# A minibinder for a bacterial DUF4160 domain-containing protein

Target sequence: MPTISMFYGIIIRMLFMDTQQDHLPHLHVEYQGKRAVISIPEGNLLEGDLPAKKLRLVQAWVAIHEDELMADWALAVNGEPVFPIDPLR

Starting binder: SERRRRIAESPEFKREFRALARRHISPDLTEDKADARIRFFASLPAETIRELREREANKDNLTDASVNFIIAAMLYSKLMRKALAA

Co-folded model of the target and the binder:
């Protein structure tokens, strides 16, 4: 699963799986063994959980990188490599 | 620069910053407090804003205030970059 950014112990990954039931653009987020799925560009927590402060940082990061995230998603849908995105720091 | 100062003082920049700050920092953030944060960041070089943000991020335990500051700095920097590119 490609890592597209890392900051404050948070790992952001993007992987498109061509499943018939998973069409929403999303990120996989990991922090200290906790896992979450976050929608893009909205930044909504779809699955899992993160500590509240870490979720706030991820949501702000999604908001400031919305265009880059949606461009990466389009690449992933087409089976192309995605690009790293600048960390929050 | 004079252009950065004009942007930071503009009603358009203030409105956008306030909206994002209420969403990502606190829904109770007053306009006066949001505008004060804009003036604070506008008084600093971009390098200094980055250094302050990194100093907060390197604390052993991030407080709510630390997270609020980091988000405010990133929102300011994003919006200023967007406005300068327009």
């Amino acid at each position: 699963m490609p890592t597209i950014s890392m900051f404050y112990g948070i790992i952001i990954r993007m992987l498109f799986m061509d499943t018939q039931q998973d069409h929403l653009p999303h990120l996989h987020v990991e922090y200290q063994g906790k896992r979450a799925v976050i929608s893009i560009p909205e930044g909504n927590l779809l699955e899992g959980d993160l500590p509240a402060k870490k979720l706030r940082l991820v949501q702000a990061w999604v908001a400031i990188h919305e265009d880059e995230l949606m461009a990466d998603w389009a690449l992933a849908v087409n089976g192309e490599p995605v690009f790293p995105i600048d960390p929050l720091r | 620069s004079e252009r950065r100062r004009r942007i930071a003082e503009s009603p358009e920049f203030k409105r956008e910053f306030r909206a994002l700050a209420r969403r990502h920092i606190s829904p109770d953030l007053t306009e006066d407090k949001a505008d004060a944060r804009i003036r604070f960041f506008a008084s600093l070089p971009a390098e200094t804003i980055r250094e302050l943000r990194e100093r907060e991020a390197n604390k052993d335990n991030l407080t709510d205030a630390s997270v609020n500051f980091i988000i405010a700095a990133m929102l300011y920097s994003k919006l200023m970059r967007k406005a300068l590119a327009a």

All structures and binding outcomes here are computed, and none has been measured.

## Helix 5 and the loop before it

Our model suggests that the binder replacements L62E, N68L and L75V greatly hinder recognition relative to the parent, the best design so far. In the parent, N68 hydrogen-bonds to target R56, while L62 and L75 only graze the target. Leucine's side chain cannot make that bond, a plausible cost, but the variant has no reliable pose to inspect.

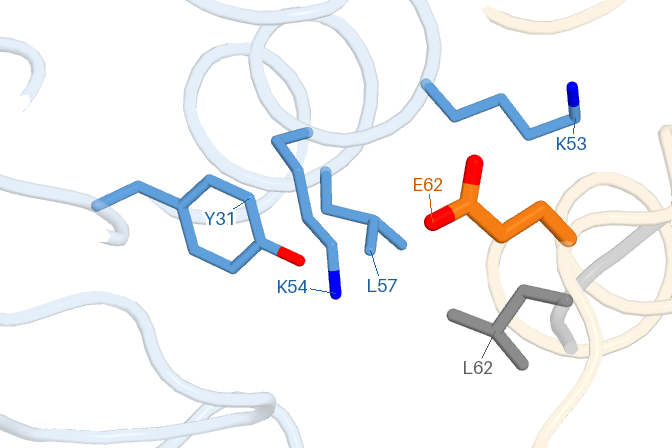
L62E laid onto the parent's pose near target K53, K54 and L57, with the old side chain gray, the new orange and target residues blue. These views use one predicted model apiece and draw its polar contacts as dashes; the text follows the consensus of the predictions, so the two can differ.

T63D, I70F and K78Y together render the binder less potent in the prediction. The parent's I70 rests against target Y8, and its K78 lies on target I64 and hydrogen-bonds to that residue's backbone. The new rings may fit poorly, though with the pose uncertain I can't single out any replacement.

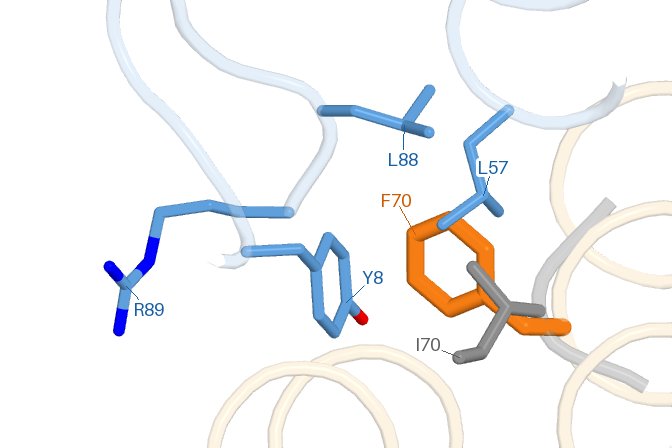
I70F amid target Y8, L57, L88 and R89.

For V67S, I71F and L75G, the predicted change in binding is a large decrease. Binder V67 normally nestles among target K53, R56 and L57, and binder I71 against target R56 and A60. A polar serine and a bulky ring could spoil that fit, and glycine could loosen helix 5, but no dependable pose emerges.

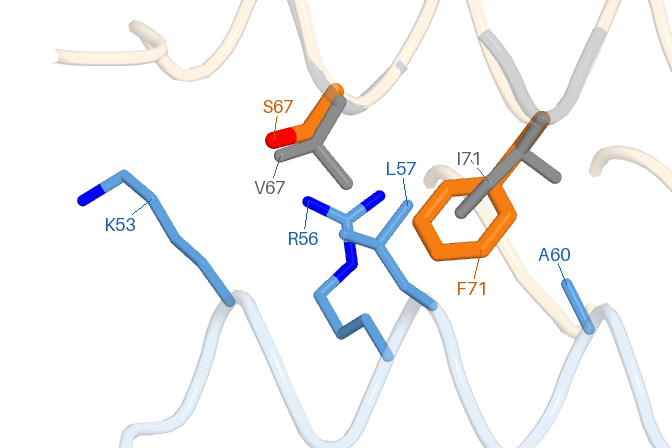
I71F and V67S overlaid on the parent's pose, with target K53, R56, L57 and A60.

## Helix 2 and the loops

With I25W, predicted binding deteriorates versus the parent. I25, in helix 2, hydrogen-bonds to target R56 through its own backbone. Tryptophan has the same backbone, so I suspect its bulk is the trouble, although the variant cannot be placed with confidence.

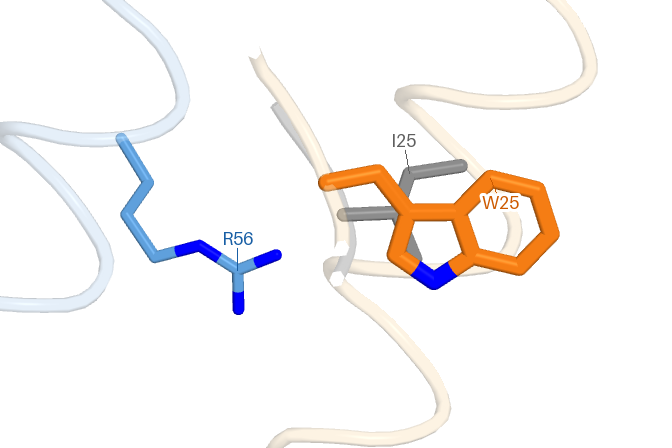
I25W beside target R56.

Our model suggests that S26G, A46G and T63S leave recognition about the same. Binder positions 26 and 46 have no lasting contact before or after, and serine 63 brushes target K53 as threonine did. Binder E54 gains packing against target R89 without evident benefit, and the starting design remains the parent.

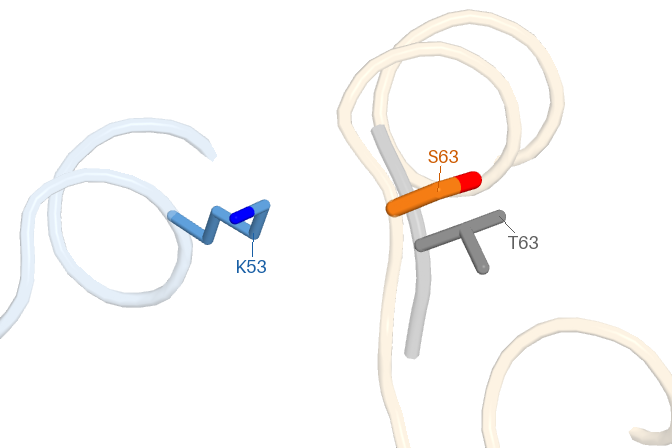
T63S beside target K53.

## Around target A63 and I64

H24M, D64Y and K78Y are predicted to make the binder less potent. The parent's H24 leans on target Q59 and A63, and its D64 forms a salt bridge with target K53. Tyrosine cannot supply that charge, which may matter, but the pose is unresolved and the effects inseparable.

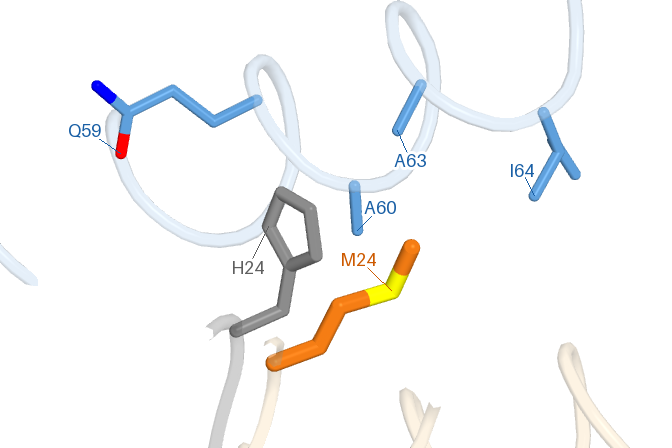
H24M near target Q59, A60, A63 and I64.

For K78F, the computed change in binding is a large increase, and this variant becomes the parent. Phenylalanine keeps helix 5 against target I64 while giving up lysine's hydrogen bond, and binder R23 loses its bond to the backbone of target E42. I infer that a nonpolar partner for the target's isoleucine is worth more than those bonds.

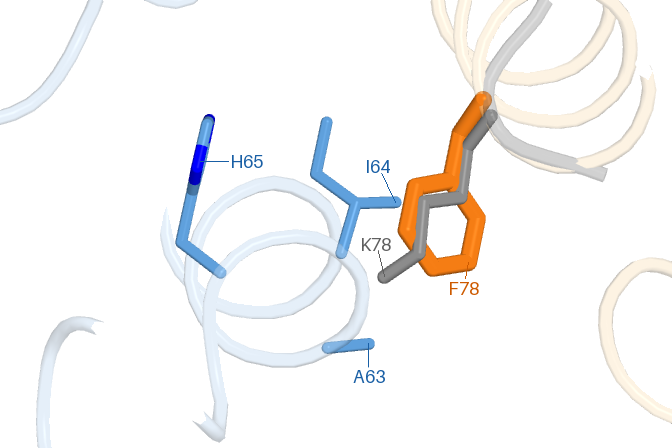
K78F with target A63, I64 and H65.

## Along the target helix, from K53 to I64

With A57S, V67E and N68E, modelled binding falls far below the parent's. Binder A57 had touched target Y8, and binder V67 had lain against target K53, R56 and L57. Glutamates might seem suited to those basic neighbours, but position 67 probably needs nonpolar packing. There is no trustworthy pose to confirm this.

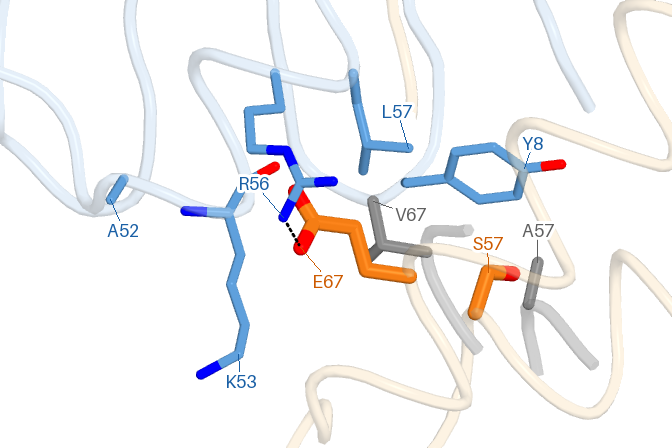
V67E and A57S with target Y8, K53, R56 and L57.

Our model suggests that F78V has little effect on recognition, so F78 stays. Valine contacts target I64 and H65, while binder L75 and L79 close in on target I64 and binder D64 pairs with target R56. Position 78 apparently needs hydrophobicity more than a ring.

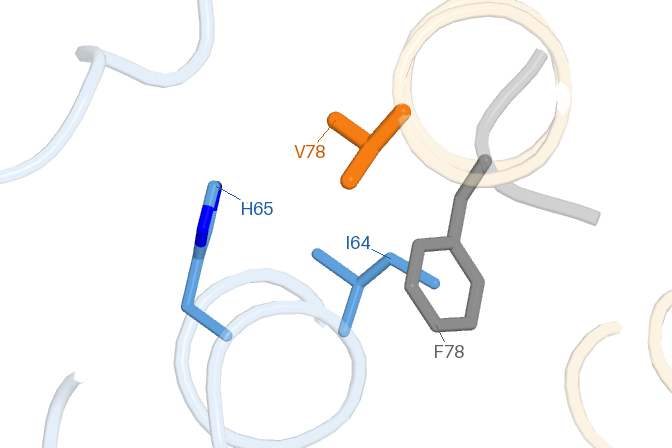
F78V beside target I64 and H65.

N68G renders the binder far less potent in the calculation. The side-chain hydrogen bond to target R56 disappears, as does the one from binder H24's backbone, and a new salt bridge from binder D64 to that arginine does not compensate. Residue 68 may hold the arginine in position, though glycine could also weaken the helix.

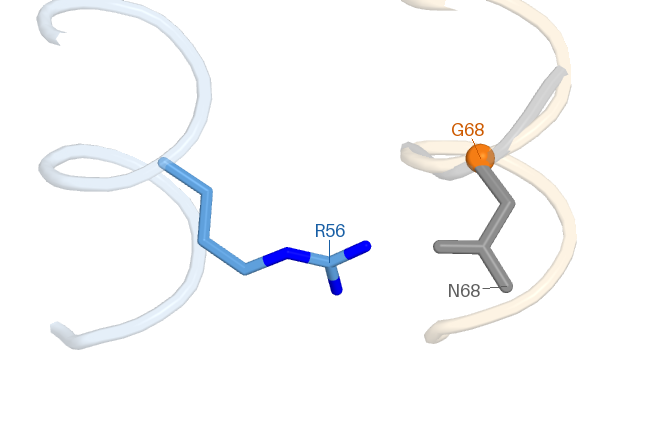
N68G beside target R56.

## The flanks: helices 2 and 4

For E54W, L62E and F78R, the expected change in binding is a steep decrease. The parent's E54, in helix 4, lies against target R89, and its F78 against target I64. Arginine returns a positive charge to a site where lysine did worse than phenylalanine, making it a suspect, but the variant has no convincing pose and the other replacements may contribute.

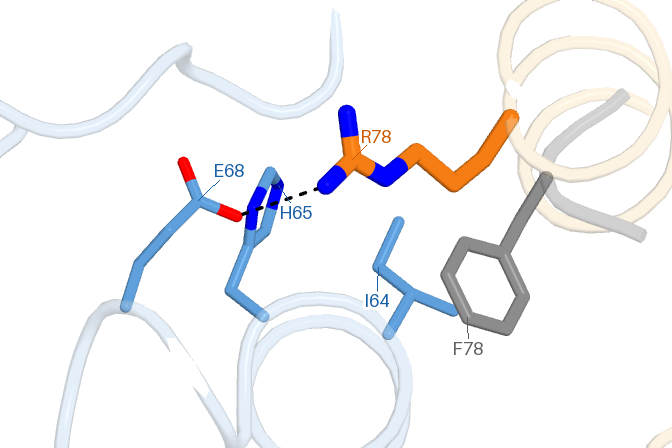
F78R near target I64, H65 and E68.

With H24F, E54A and T63N, predicted binding deteriorates. Phenylalanine retains histidine's contacts with target R56, Q59, A60 and A63, and asparagine still only skims target K53. The visible loss is binder residue 54's packing against target R89, a possible cause that this combination cannot isolate.

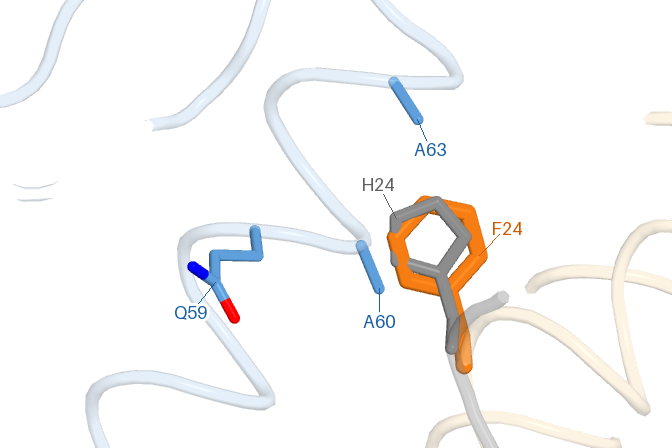
H24F with target Q59, A60 and A63.

Our model suggests that R53Y hinders recognition. The binder's arginine scarcely reached target Y8, L88 and R89, whereas tyrosine lies against target R89 and hydrogen-bonds to its backbone. Binder R23 also regains its bond to target E42, while binder H24 leaves target A60. These contacts, mostly gains, do not explain the result.

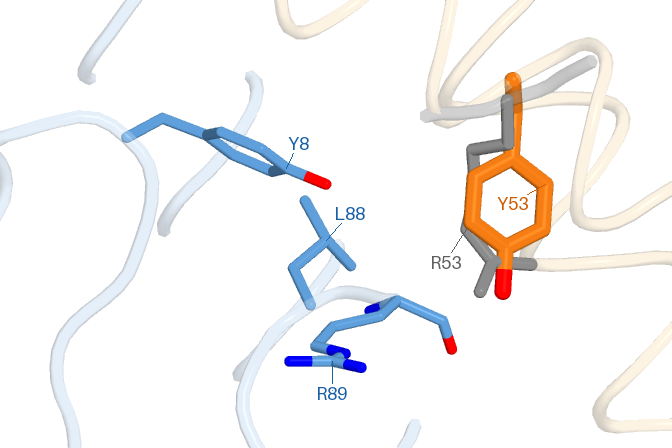
R53Y among target Y8, L88 and R89.

H24Q, R37Y and R53A leave the binder's predicted potency about level, and the parent is retained. Glutamine preserves the backbone bond to target R56 and adds a hydrogen bond to target A60's backbone, but no longer rests on target Q59. Binder Y37 makes no persistent contact, binder A53 hardly any, and binder L62 settles against target K53.

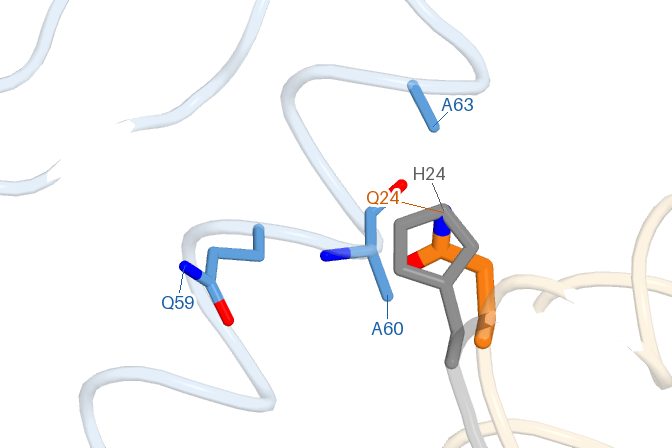
H24Q with target Q59, A60 and A63.

## The centre of helix 5

For R53L, I71M and F78M, the predicted change in binding is a large decrease. The pose shifts, with binder residue 71 leaving target R56 to lie on target A60 and I64. Binder H24 loses its bond to target R56, and binder D64 its bridge to target K53. New contacts, including a salt bridge from binder R23 to target E66, seemingly cannot make up for the original arrangement.

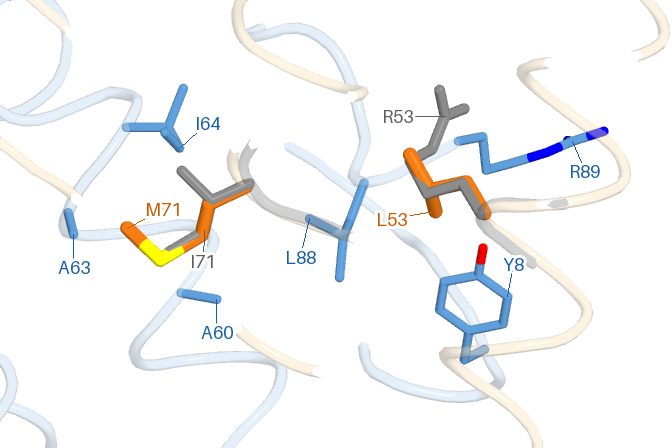
I71M and R53L, with the old binder laid onto the new pose, near target Y8, A60, I64 and R89.

With R37Y, N68D and L75F, predicted binding improves over the parent, and all are kept. Aspartate turns the hydrogen bond with target R56 into a salt bridge, which binder D64 joins. Where L75 only grazed target I64, phenylalanine covers target A60 and I64, while binder H24 withdraws from that alanine. Binder Y37 still has no stable contact, so I favor charge pairing and fuller packing as explanations, though neither is isolated.

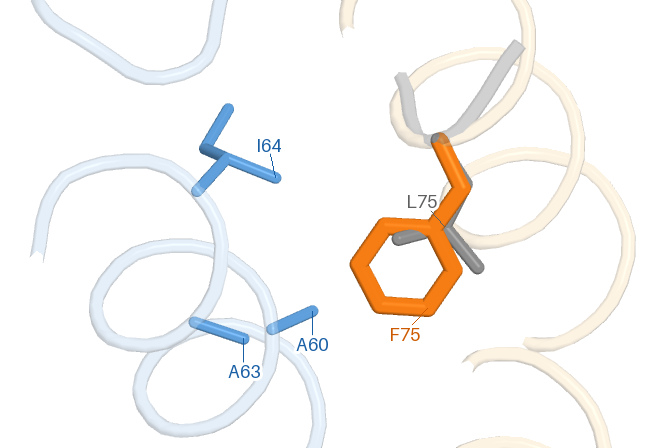
L75F with target A60, A63 and I64.

## What the target wants

The best design carries R37Y, N68D, L75F and K78F. Its interface is confidently modelled, and it is predicted to bind far better than the start.

Final sequence: SERRRRIAESPEFKREFRALARRHISPDLTEDKADAYIRFFASLPAETIRELREREANKDNLTDASVDFIIAAMFYSFLMRKALAA

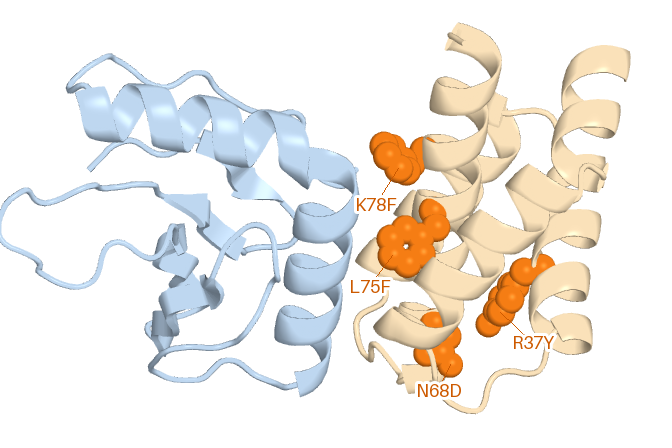
The final complex, with the target pale blue, the binder pale orange and side chains that differ from the start as orange spheres.

The predictions favor a helix 5 that matches charged and nonpolar stretches of the target helix. Facing target K53 and R56, they favor aspartates at binder positions 64 and 68, supported by the bond from residue 24's backbone to that arginine. Binder V67, I70 and I71 provide aliphatic packing alongside, and binder A57 meets target Y8.

Around target A60 and I64, they favor hydrophobic side chains at binder positions 74, 75 and 78. The evidence is cleanest at 78, where phenylalanine far outperforms lysine and valine does about as well as phenylalanine.

In the binder, the predictions argue against glycine at 68, tryptophan at 25 and tyrosine at 53. More tentatively, since these came in combinations, they disfavor polar residues at 67, glutamate at 62, and longer or bulkier side chains at 71.